The target is a DUF4296 domain-containing protein from Niabella.

Target sequence: MKLIFIFFIPFLLFCRPLNAQQPSGSSPQPKVVDAFLDFLTEKIHLTPTERNQMRPLIVGYFSETRRINKTITDPLQREQERAALKISYRKSFTPILGNQRATRFFTEEQLFRRKIREVLKGRNVKKN

Starting minibinder sequence: SDAIILFIIYMADDELFQWKFEKEEELEEGGGEVEEELEHVEEIIEDFEADPRKFAKEVLAELQ

A model of the two together, with the target as the first chain:
Amino acid sequence: MKLIFIFFIPFLLFCRPLNAQQPSGSSPQPKVVDAFLDFLTEKIHLTPTERNQMRPLIVGYFSETRRINKTITDPLQREQERAALKISYRKSFTPILGNQRATRFFTEEQLFRRKIREVLKGRNVKKN
Amino acid sequence: SDAIILFIIYMADDELFQWKFEKEEELEEGGGEVEEELEHVEEIIEDFEADPRKFAKEVLAELQ
Repeated sequence: MKLIFIFFIPFLLFCRPLNAQQPSGSSPQPKVVDAFLDFLTEKIHLTPTERNQMRPLIVGYFSETRRINKTITDPLQREQERAALKISYRKSFTPILGNQRATRFFTEEQLFRRKIREVLKGRNVKKN
Repeated sequence: SDAIILFIIYMADDELFQWKFEKEEELEEGGGEVEEELEHVEEIIEDFEADPRKFAKEVLAELQ
């Protein structure tokens, strides 16, 4: 029973306290954030201190990505907003990770996404 | 183990959204093949949404 999500969805648009008005940009589950941090630790070698500093930024990054996907209907504007979001978060990552690892964050994320797409491409077209 | 499955579901959902967006943009430039490709992507999205854990398990197996 996931009644918490149902309870938050019926609220009005924005202009309210964050808890009451975030159905479109809701935070990811802590387990998802932990799994992503484990992925980053493996790929770009986060220290425990860096992991703790990155956690709130990852929560925000995922929340903003979902908000953009759900609220911007023009495909080109949505693509522009997603790119701007990545540039903004790269700036926030840099004091924690350094320039090189802040850029590698997005490269590693993209590589993982491409692997997922390749698996999904092979699933339906090549089955008969 | 549930955590990584949920992570893969989250990432796959976002990637499918991006894939559909790419095909929608290509469709504005025309072409019957692009329309068929968009229908294919939409079919994959429906299958993923019907059984996200199955997709995530398959992805996890490919990553190992």

All structures and binding outcomes here are computed predictions, and none has been checked by experiment.

In round 1, how is binding affected by the mutation F7->L in the starting binder?

Prediction: Positively, and by a large margin. F7, on the binder's first helix, rests against the target's A35, F36, F39 and F112. Leucine keeps all of these except F39. Nearby, binder Y10 gains contact with target P28 and a backbone hydrogen bond with R66, and binder M11 reaches target F36, although some contacts further along the helix are lost. The smaller, branched side chain may let the helix settle better against this hydrophobic patch. The L7 design becomes the reference, the best so far, on which the next mutation is made and judged.

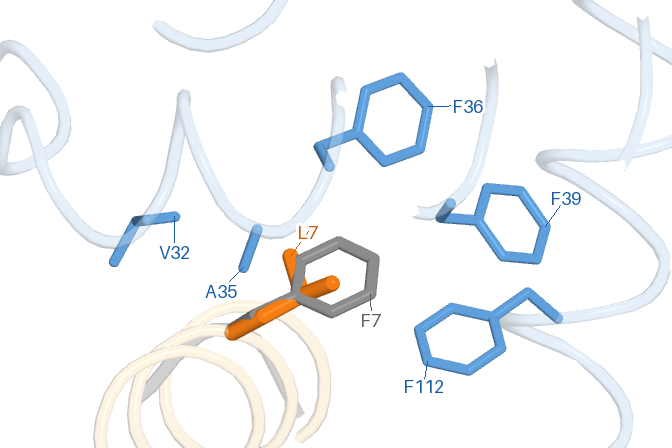
F7->L, with the old side chain in gray, the new one in orange and target residues V32, A35, F36, F39 and F112 in blue. Dashes in these pictures mark polar contacts in a single prediction; the description keeps to bonds found in a majority of the models.

Is binding to the target enhanced by the L7->M variant in round 2?

Prediction: No, it is greatly diminished. Methionine meets the same target residues, A35, F36 and F112, but binder Y10 loses its hold on target P28 and R66. New polar contacts from binder D14 to target N69 and R82 do not compensate. Since both side chains are hydrophobic, shape is the likelier explanation, with unbranched, flexible methionine seating the helix less well. L7 stays.

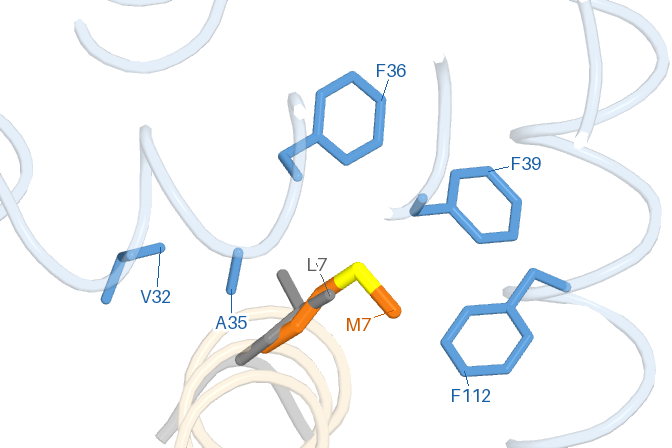
L7->M among target residues A35, F36, F39 and F112.

Is binding tighter or looser after Y10->V and F21->Q in round 3?

Prediction: Neither, really. On the first helix, Y10 lies against target P28, V32, F62 and R66, whereas valine only grazes V32 and R66. Further along, F21 touches target T73, P75 and R78, whereas glutamine hydrogen bonds to R78 and the backbone of N69. A loss and a gain may be cancelling, though this pair alone cannot show that. The reference is unchanged.

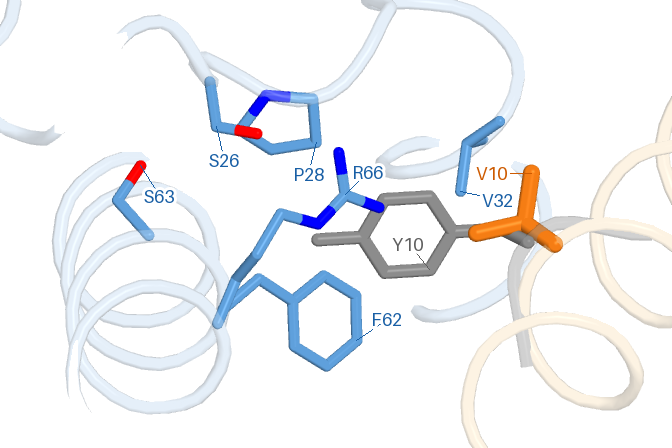
Y10->V beside target residues P28, V32, F62 and R66.

In round 4, does F21->Q alone strengthen the binder's hold on the target?

Prediction: Yes, it strengthens binding. Q21 again trades the ring's contacts with target T73 and P75 for hydrogen bonds to R78 and the N69 backbone, while still leaning on R78. An amide can both donate and accept hydrogen bonds, which probably suits these polar partners better than a phenyl ring does. The result also suggests that Y10->V offset this benefit in the previous round. Q21 joins L7 in the reference.

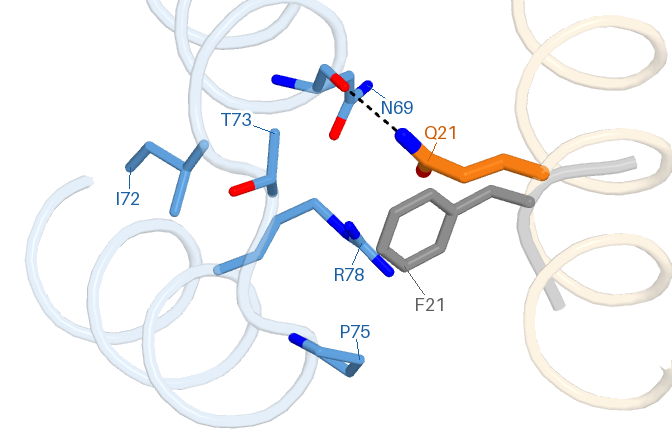
F21->Q with target residues N69, T73, P75 and R78.

What does L7->R do to binding in round 5?

Prediction: It harms binding severely. Leucine nestles against target A35, F36 and F112, but with arginine the binder cannot be placed reliably, so there are no new contacts to compare. A plausible cause is the cost of burying a long, charged side chain in a nonpolar patch. The reference keeps L7.

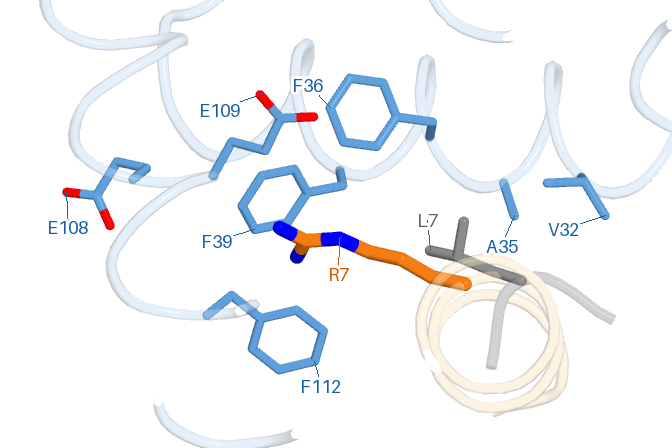
L7->R with target residues A35, F36, F39, E108, E109 and F112.

Does the D14->E variant of round 6 show enhanced binding?

Prediction: No, it is essentially unaltered. From the middle of the first helix, either acid forms salt bridges with target R66 and R113. Glutamate sits less closely against R66, and binder Y10 loses its backbone hydrogen bond to that arginine. The flexible target side chains seem able to accommodate either length. D14 is retained.

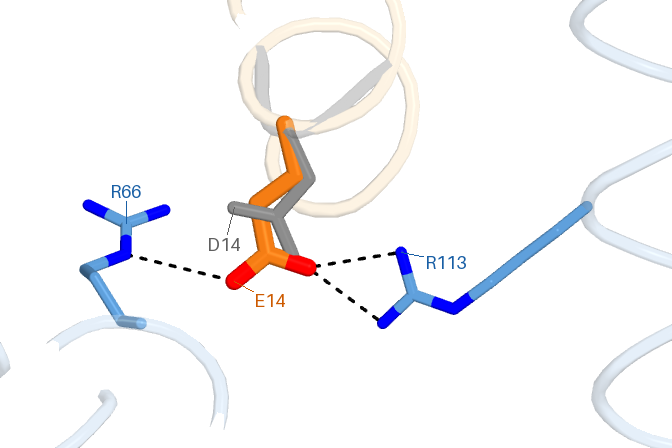
D14->E with target residues R66 and R113.

Tighter or looser binding after A3->G and I44->V in round 7?

Prediction: Neither to any real degree. Near the start of the first helix, A3 touches target A35, while glycine only brushes K31 and A35. On the second helix, I44 has a glancing contact with target L120, while valine settles against R123. These are modest exchanges whose separate effects are unknown, and neither mutation is kept.

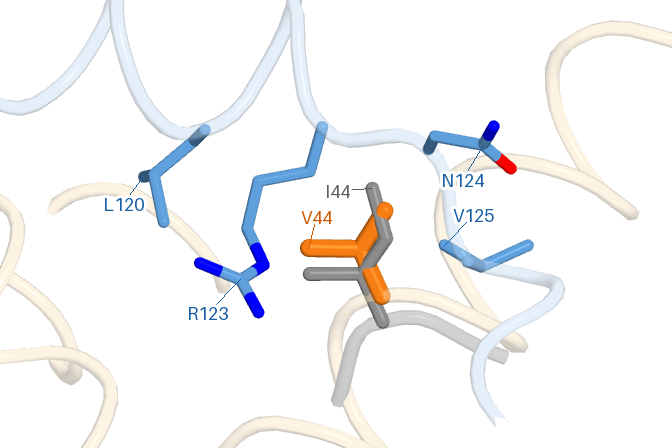
I44->V near target residues L120, R123, N124 and V125.

Do D13->E and F55->V strengthen the binder's grip in round 8?

Prediction: Yes, together they strengthen it. On the first helix, E13 preserves the salt bridge that D13 makes with target R66. On the third, V55 keeps the contact with target R123 but gives up L120. Binder I44 now meets L120 as binder W19 leaves it, binder E15 lies against target R117, and binder H40 hydrogen bonds to the backbone of target K121. The smaller valine might let the second helix draw closer, but neither mutation is tested alone, so neither can take the credit. Both enter the reference.

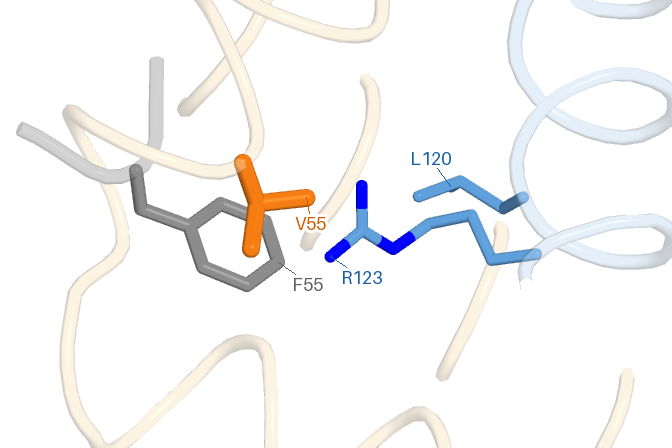
F55->V beside target residues L120 and R123.

How do Y10->F and Q18->M affect binding in round 9?

Prediction: They don't, really. Phenylalanine reproduces tyrosine's contacts with target P28, V32, F62 and R66, including the backbone hydrogen bond, which needs no side-chain hydroxyl. M18, also on the first helix, rests on target N69 just as Q18 does. The similar contacts fit the similar outcome, and the reference stands.

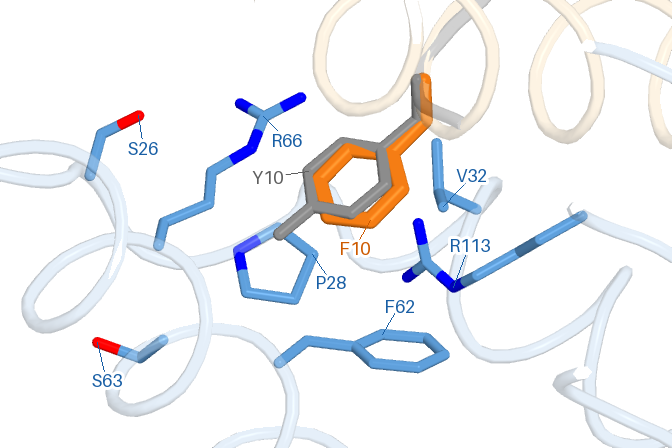
Y10->F with target residues P28, V32, F62, R66 and R113.

Is binding enhanced by E43->S in round 10?

Prediction: No, it is much the same. Glutamate and serine at this second-helix position both merely skim target V125, so shortening the side chain and removing its charge probably sacrifices little. Binder I44 slips off target L120 without evident cost. E43 remains.

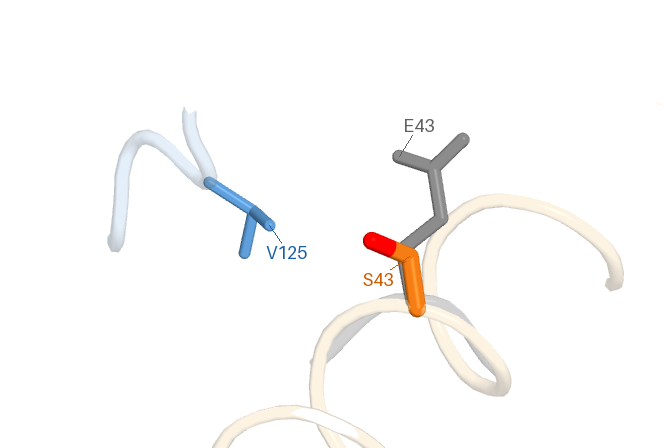
E43->S near target residue V125.

Does E49->H make binding tighter or looser in round 11?

Prediction: Neither. Position 49, on the binder's second helix, makes no lasting contact with the target as glutamate or as histidine. Elsewhere the salt bridge between binder E13 and target R66 disappears, hinting that this pairing is dispensable. The mutation is not carried forward.

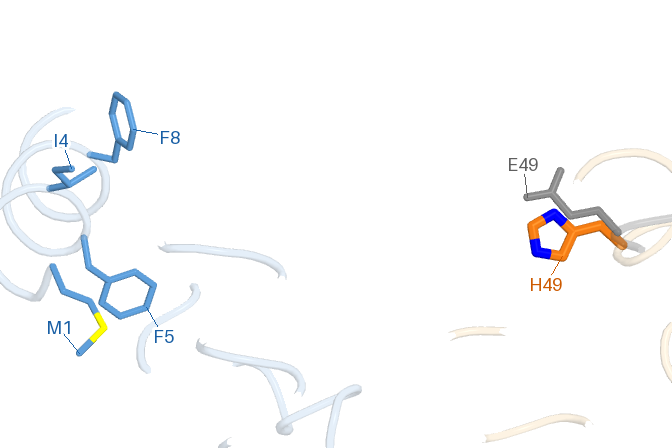
E49->H with target residues M1, I4, F5 and F8.

In round 12, does Y10->W strengthen how the binder holds onto the target?

Prediction: No, binding stays roughly where it was. Tryptophan keeps tyrosine's partners and extends to target S26 and S27. Binder D2 also gains a salt bridge with target K31, while binder D14 fits less snugly against target R66. The broader footprint brings no clear benefit, perhaps because the ring's added reach is toward a loop that may be mobile. Y10 stays.

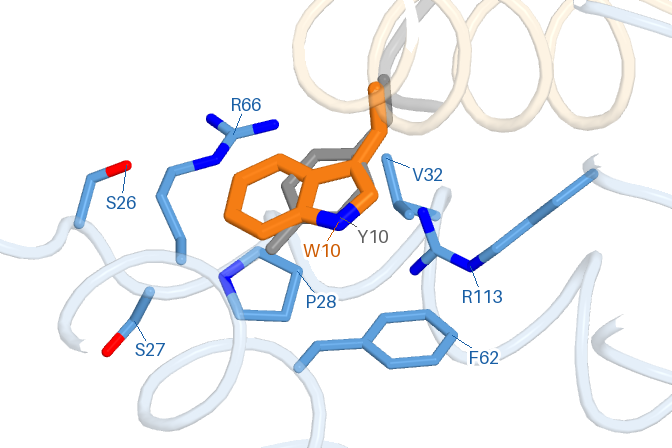
Y10->W among target residues S26, S27, P28, V32, F62 and R66.

How is binding affected by E15->Q in round 13?

Prediction: Hardly at all. E15, on the first helix, lies along target R113 and R117 and forms salt bridges with them. Glutamine is similar in shape but neutral, and it stays against both while hydrogen bonding to R117. Binder M11 also picks up target F62. These contacts may be enough to stand in for the lost charge pairing. The reference keeps E15.

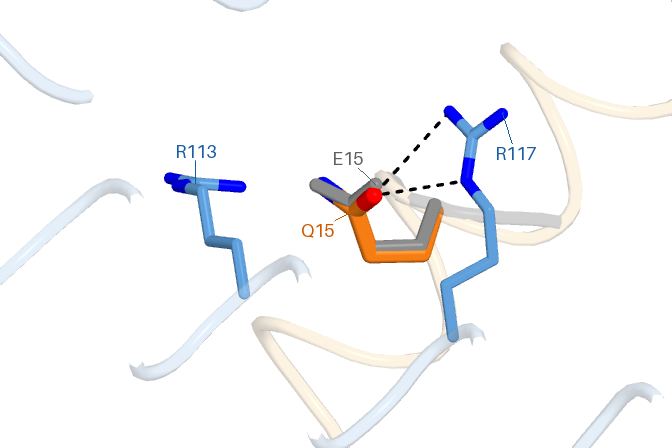
E15->Q with target residues R113 and R117.

Is binding to the target enhanced by the Y10->K variant in round 14?

Prediction: No, it is essentially unchanged. Of tyrosine's target partners, lysine keeps only V32, and it brings a positive charge close to target R113. Binder E13 and D14 lose interactions with target R66, and binder Q18 leaves target N69. The contacts do not explain why this is tolerated, and the apparent cost of valine here cannot simply be blamed on a missing ring. Y10 is retained.

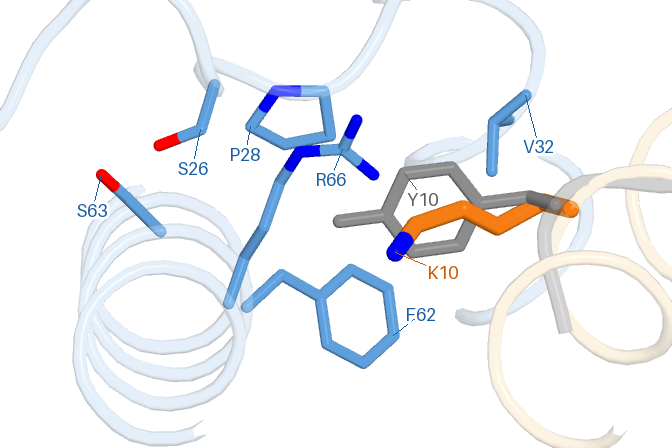
Y10->K beside target residues P28, V32, F62 and R66.

Tighter or looser binding after D47->W in round 15?

Prediction: Neither, really. D47, on the second helix, forms a salt bridge with target R123 and touches V125. Tryptophan lies against both, while binder V55 loses contact with R123. A broad ring against arginine may be a roughly even exchange for the charge pair. D47 stays in place.

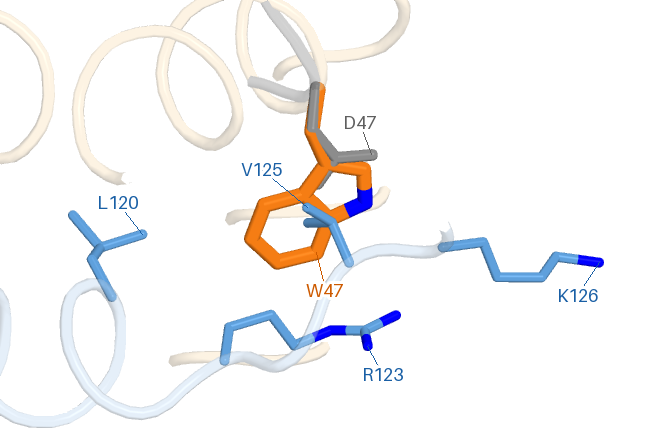
D47->W with target residues L120, R123, V125 and K126.

Does A3->E give the binder a stronger hold in round 16?

Prediction: No, the hold is about the same. Glutamate preserves alanine's contact with target A35 but approaches the like charge of target D38. At the end of the helix, water may screen that repulsion. The reference keeps A3.

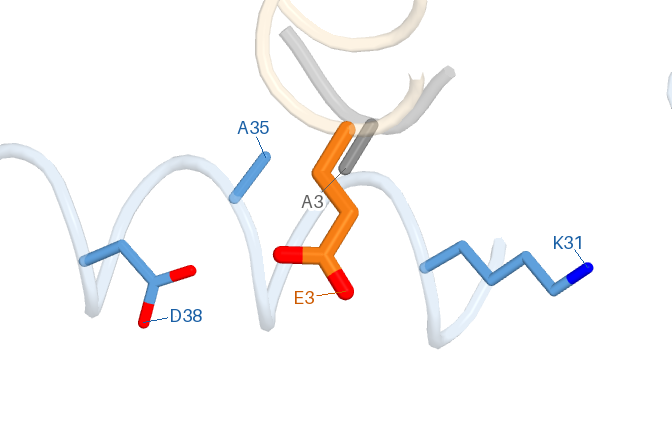
A3->E near target residues K31, A35 and D38.

What effect does E43->A have on binding in round 17?

Prediction: Next to none. Glutamate only brushes target V125, and alanine makes similarly faint contact with V125 and K127. Together with the serine result, this suggests that the binder's side chain here contributes little to the interface. E43 is kept.

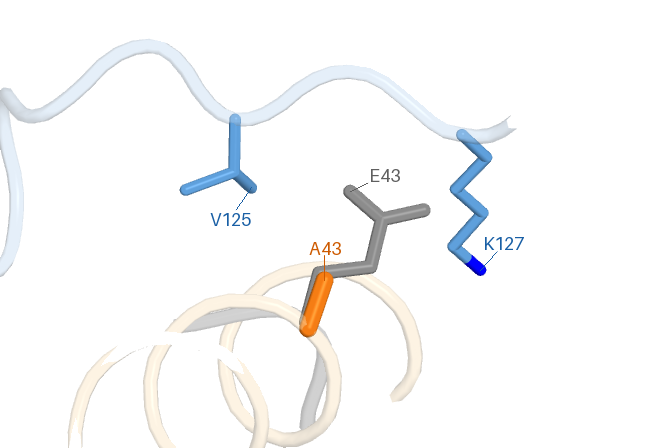
E43->A near target residues V125 and K127.

Does the E25->W variant enhance binding in round 18?

Prediction: No, binding is left much as it was. E25, late in the first helix, touches target P75 and forms a salt bridge with R78. Tryptophan instead spreads across target T73, D74 and P75. Binder Q18 gains a hydrogen bond to target R82, but binder Q21 loses its bond to the target's N69 backbone and its close fit against R78. Gains and losses appear to balance, and E25 remains.

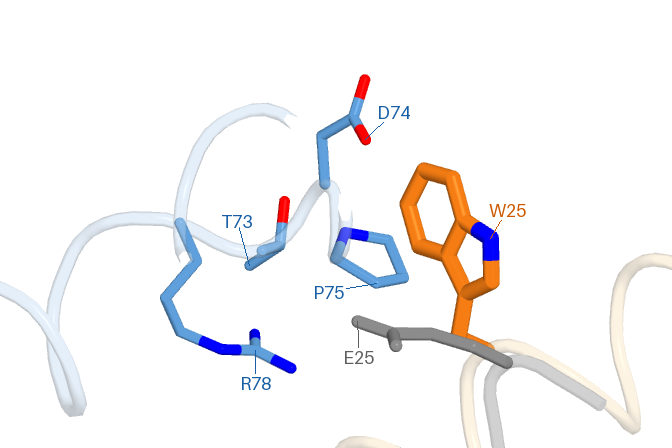
E25->W with target residues T73, D74, P75 and R78.

Is binding tighter or looser after E49->R and D51->N in round 19?

Prediction: Neither. Binder position 49 on the second helix and position 51 in the following loop have no persistent target partner before or after the mutations. Binder I44 loses contact with target L120, again without apparent consequence. Neither mutation is adopted.

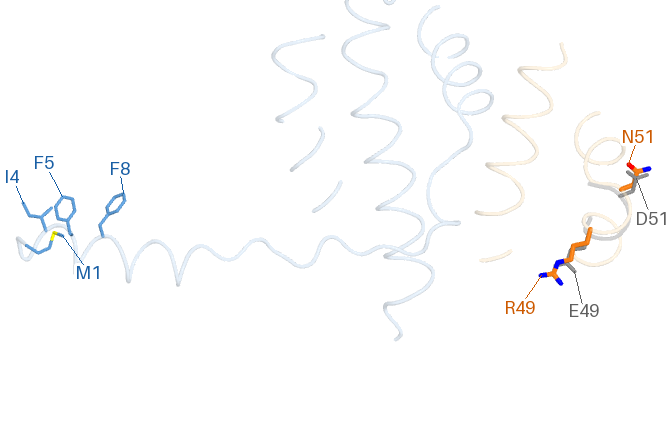
E49->R and D51->N with target residues M1, I4, F5 and F8.

The best design overall is the reference from round 8. It carries F7->L, D13->E, F21->Q and F55->V, has a confidently modelled interface, and is predicted to bind far better than the starting binder.

Final sequence: SDAIILLIIYMAEDELFQWKQEKEEELEEGGGEVEEELEHVEEIIEDFEADPRKVAKEVLAELQ

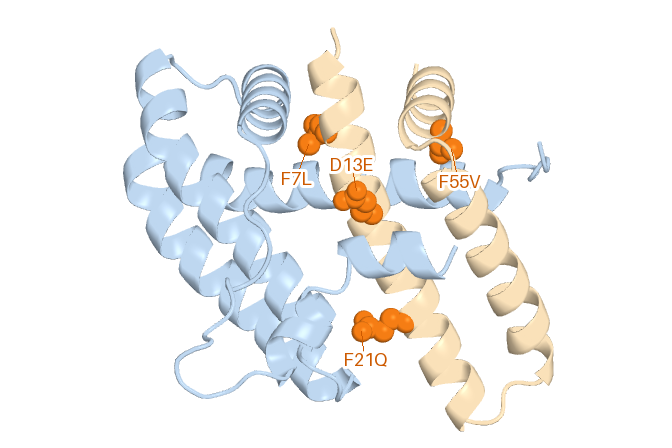
The whole final complex, with the target in pale blue, the binder in pale orange and the side chains that differ from the start as orange spheres.

For this target, the predictions favor a well-fitted hydrophobic core bordered by polar contacts. The clearest preference is at binder position 7, facing target A35, F36 and F112, where leucine does far better than phenylalanine, methionine or arginine. Binder I8, M11, L16, V59 and L63 extend the nonpolar surface across target F112, I116, V119 and L120, though none of them is varied here. At binder position 21, glutamine is favored over phenylalanine, probably for its hydrogen bonds to target N69 and R78. Binder E13 and V55 are favored as a pair.

Around that core, the target's arginines meet acidic binder residues: R66 pairs with E13 and D14, R113 with D14 and E15, R117 with E15 and E22, R78 with E25, and R123 with D47 and E58. The charge at binder position 15, 25 or 47 can be given up individually with little predicted effect when other contacts replace it. Binder position 10 accepts tyrosine, phenylalanine, tryptophan and even lysine, although valine appears to carry a cost. The predictions give little reason to alter peripheral binder positions 3, 43, 49 and 51, or to add tryptophan merely for more surface. Above all, they argue against replacing the leucine at position 7 with a bulky ring, a flexible unbranched chain or a positive charge.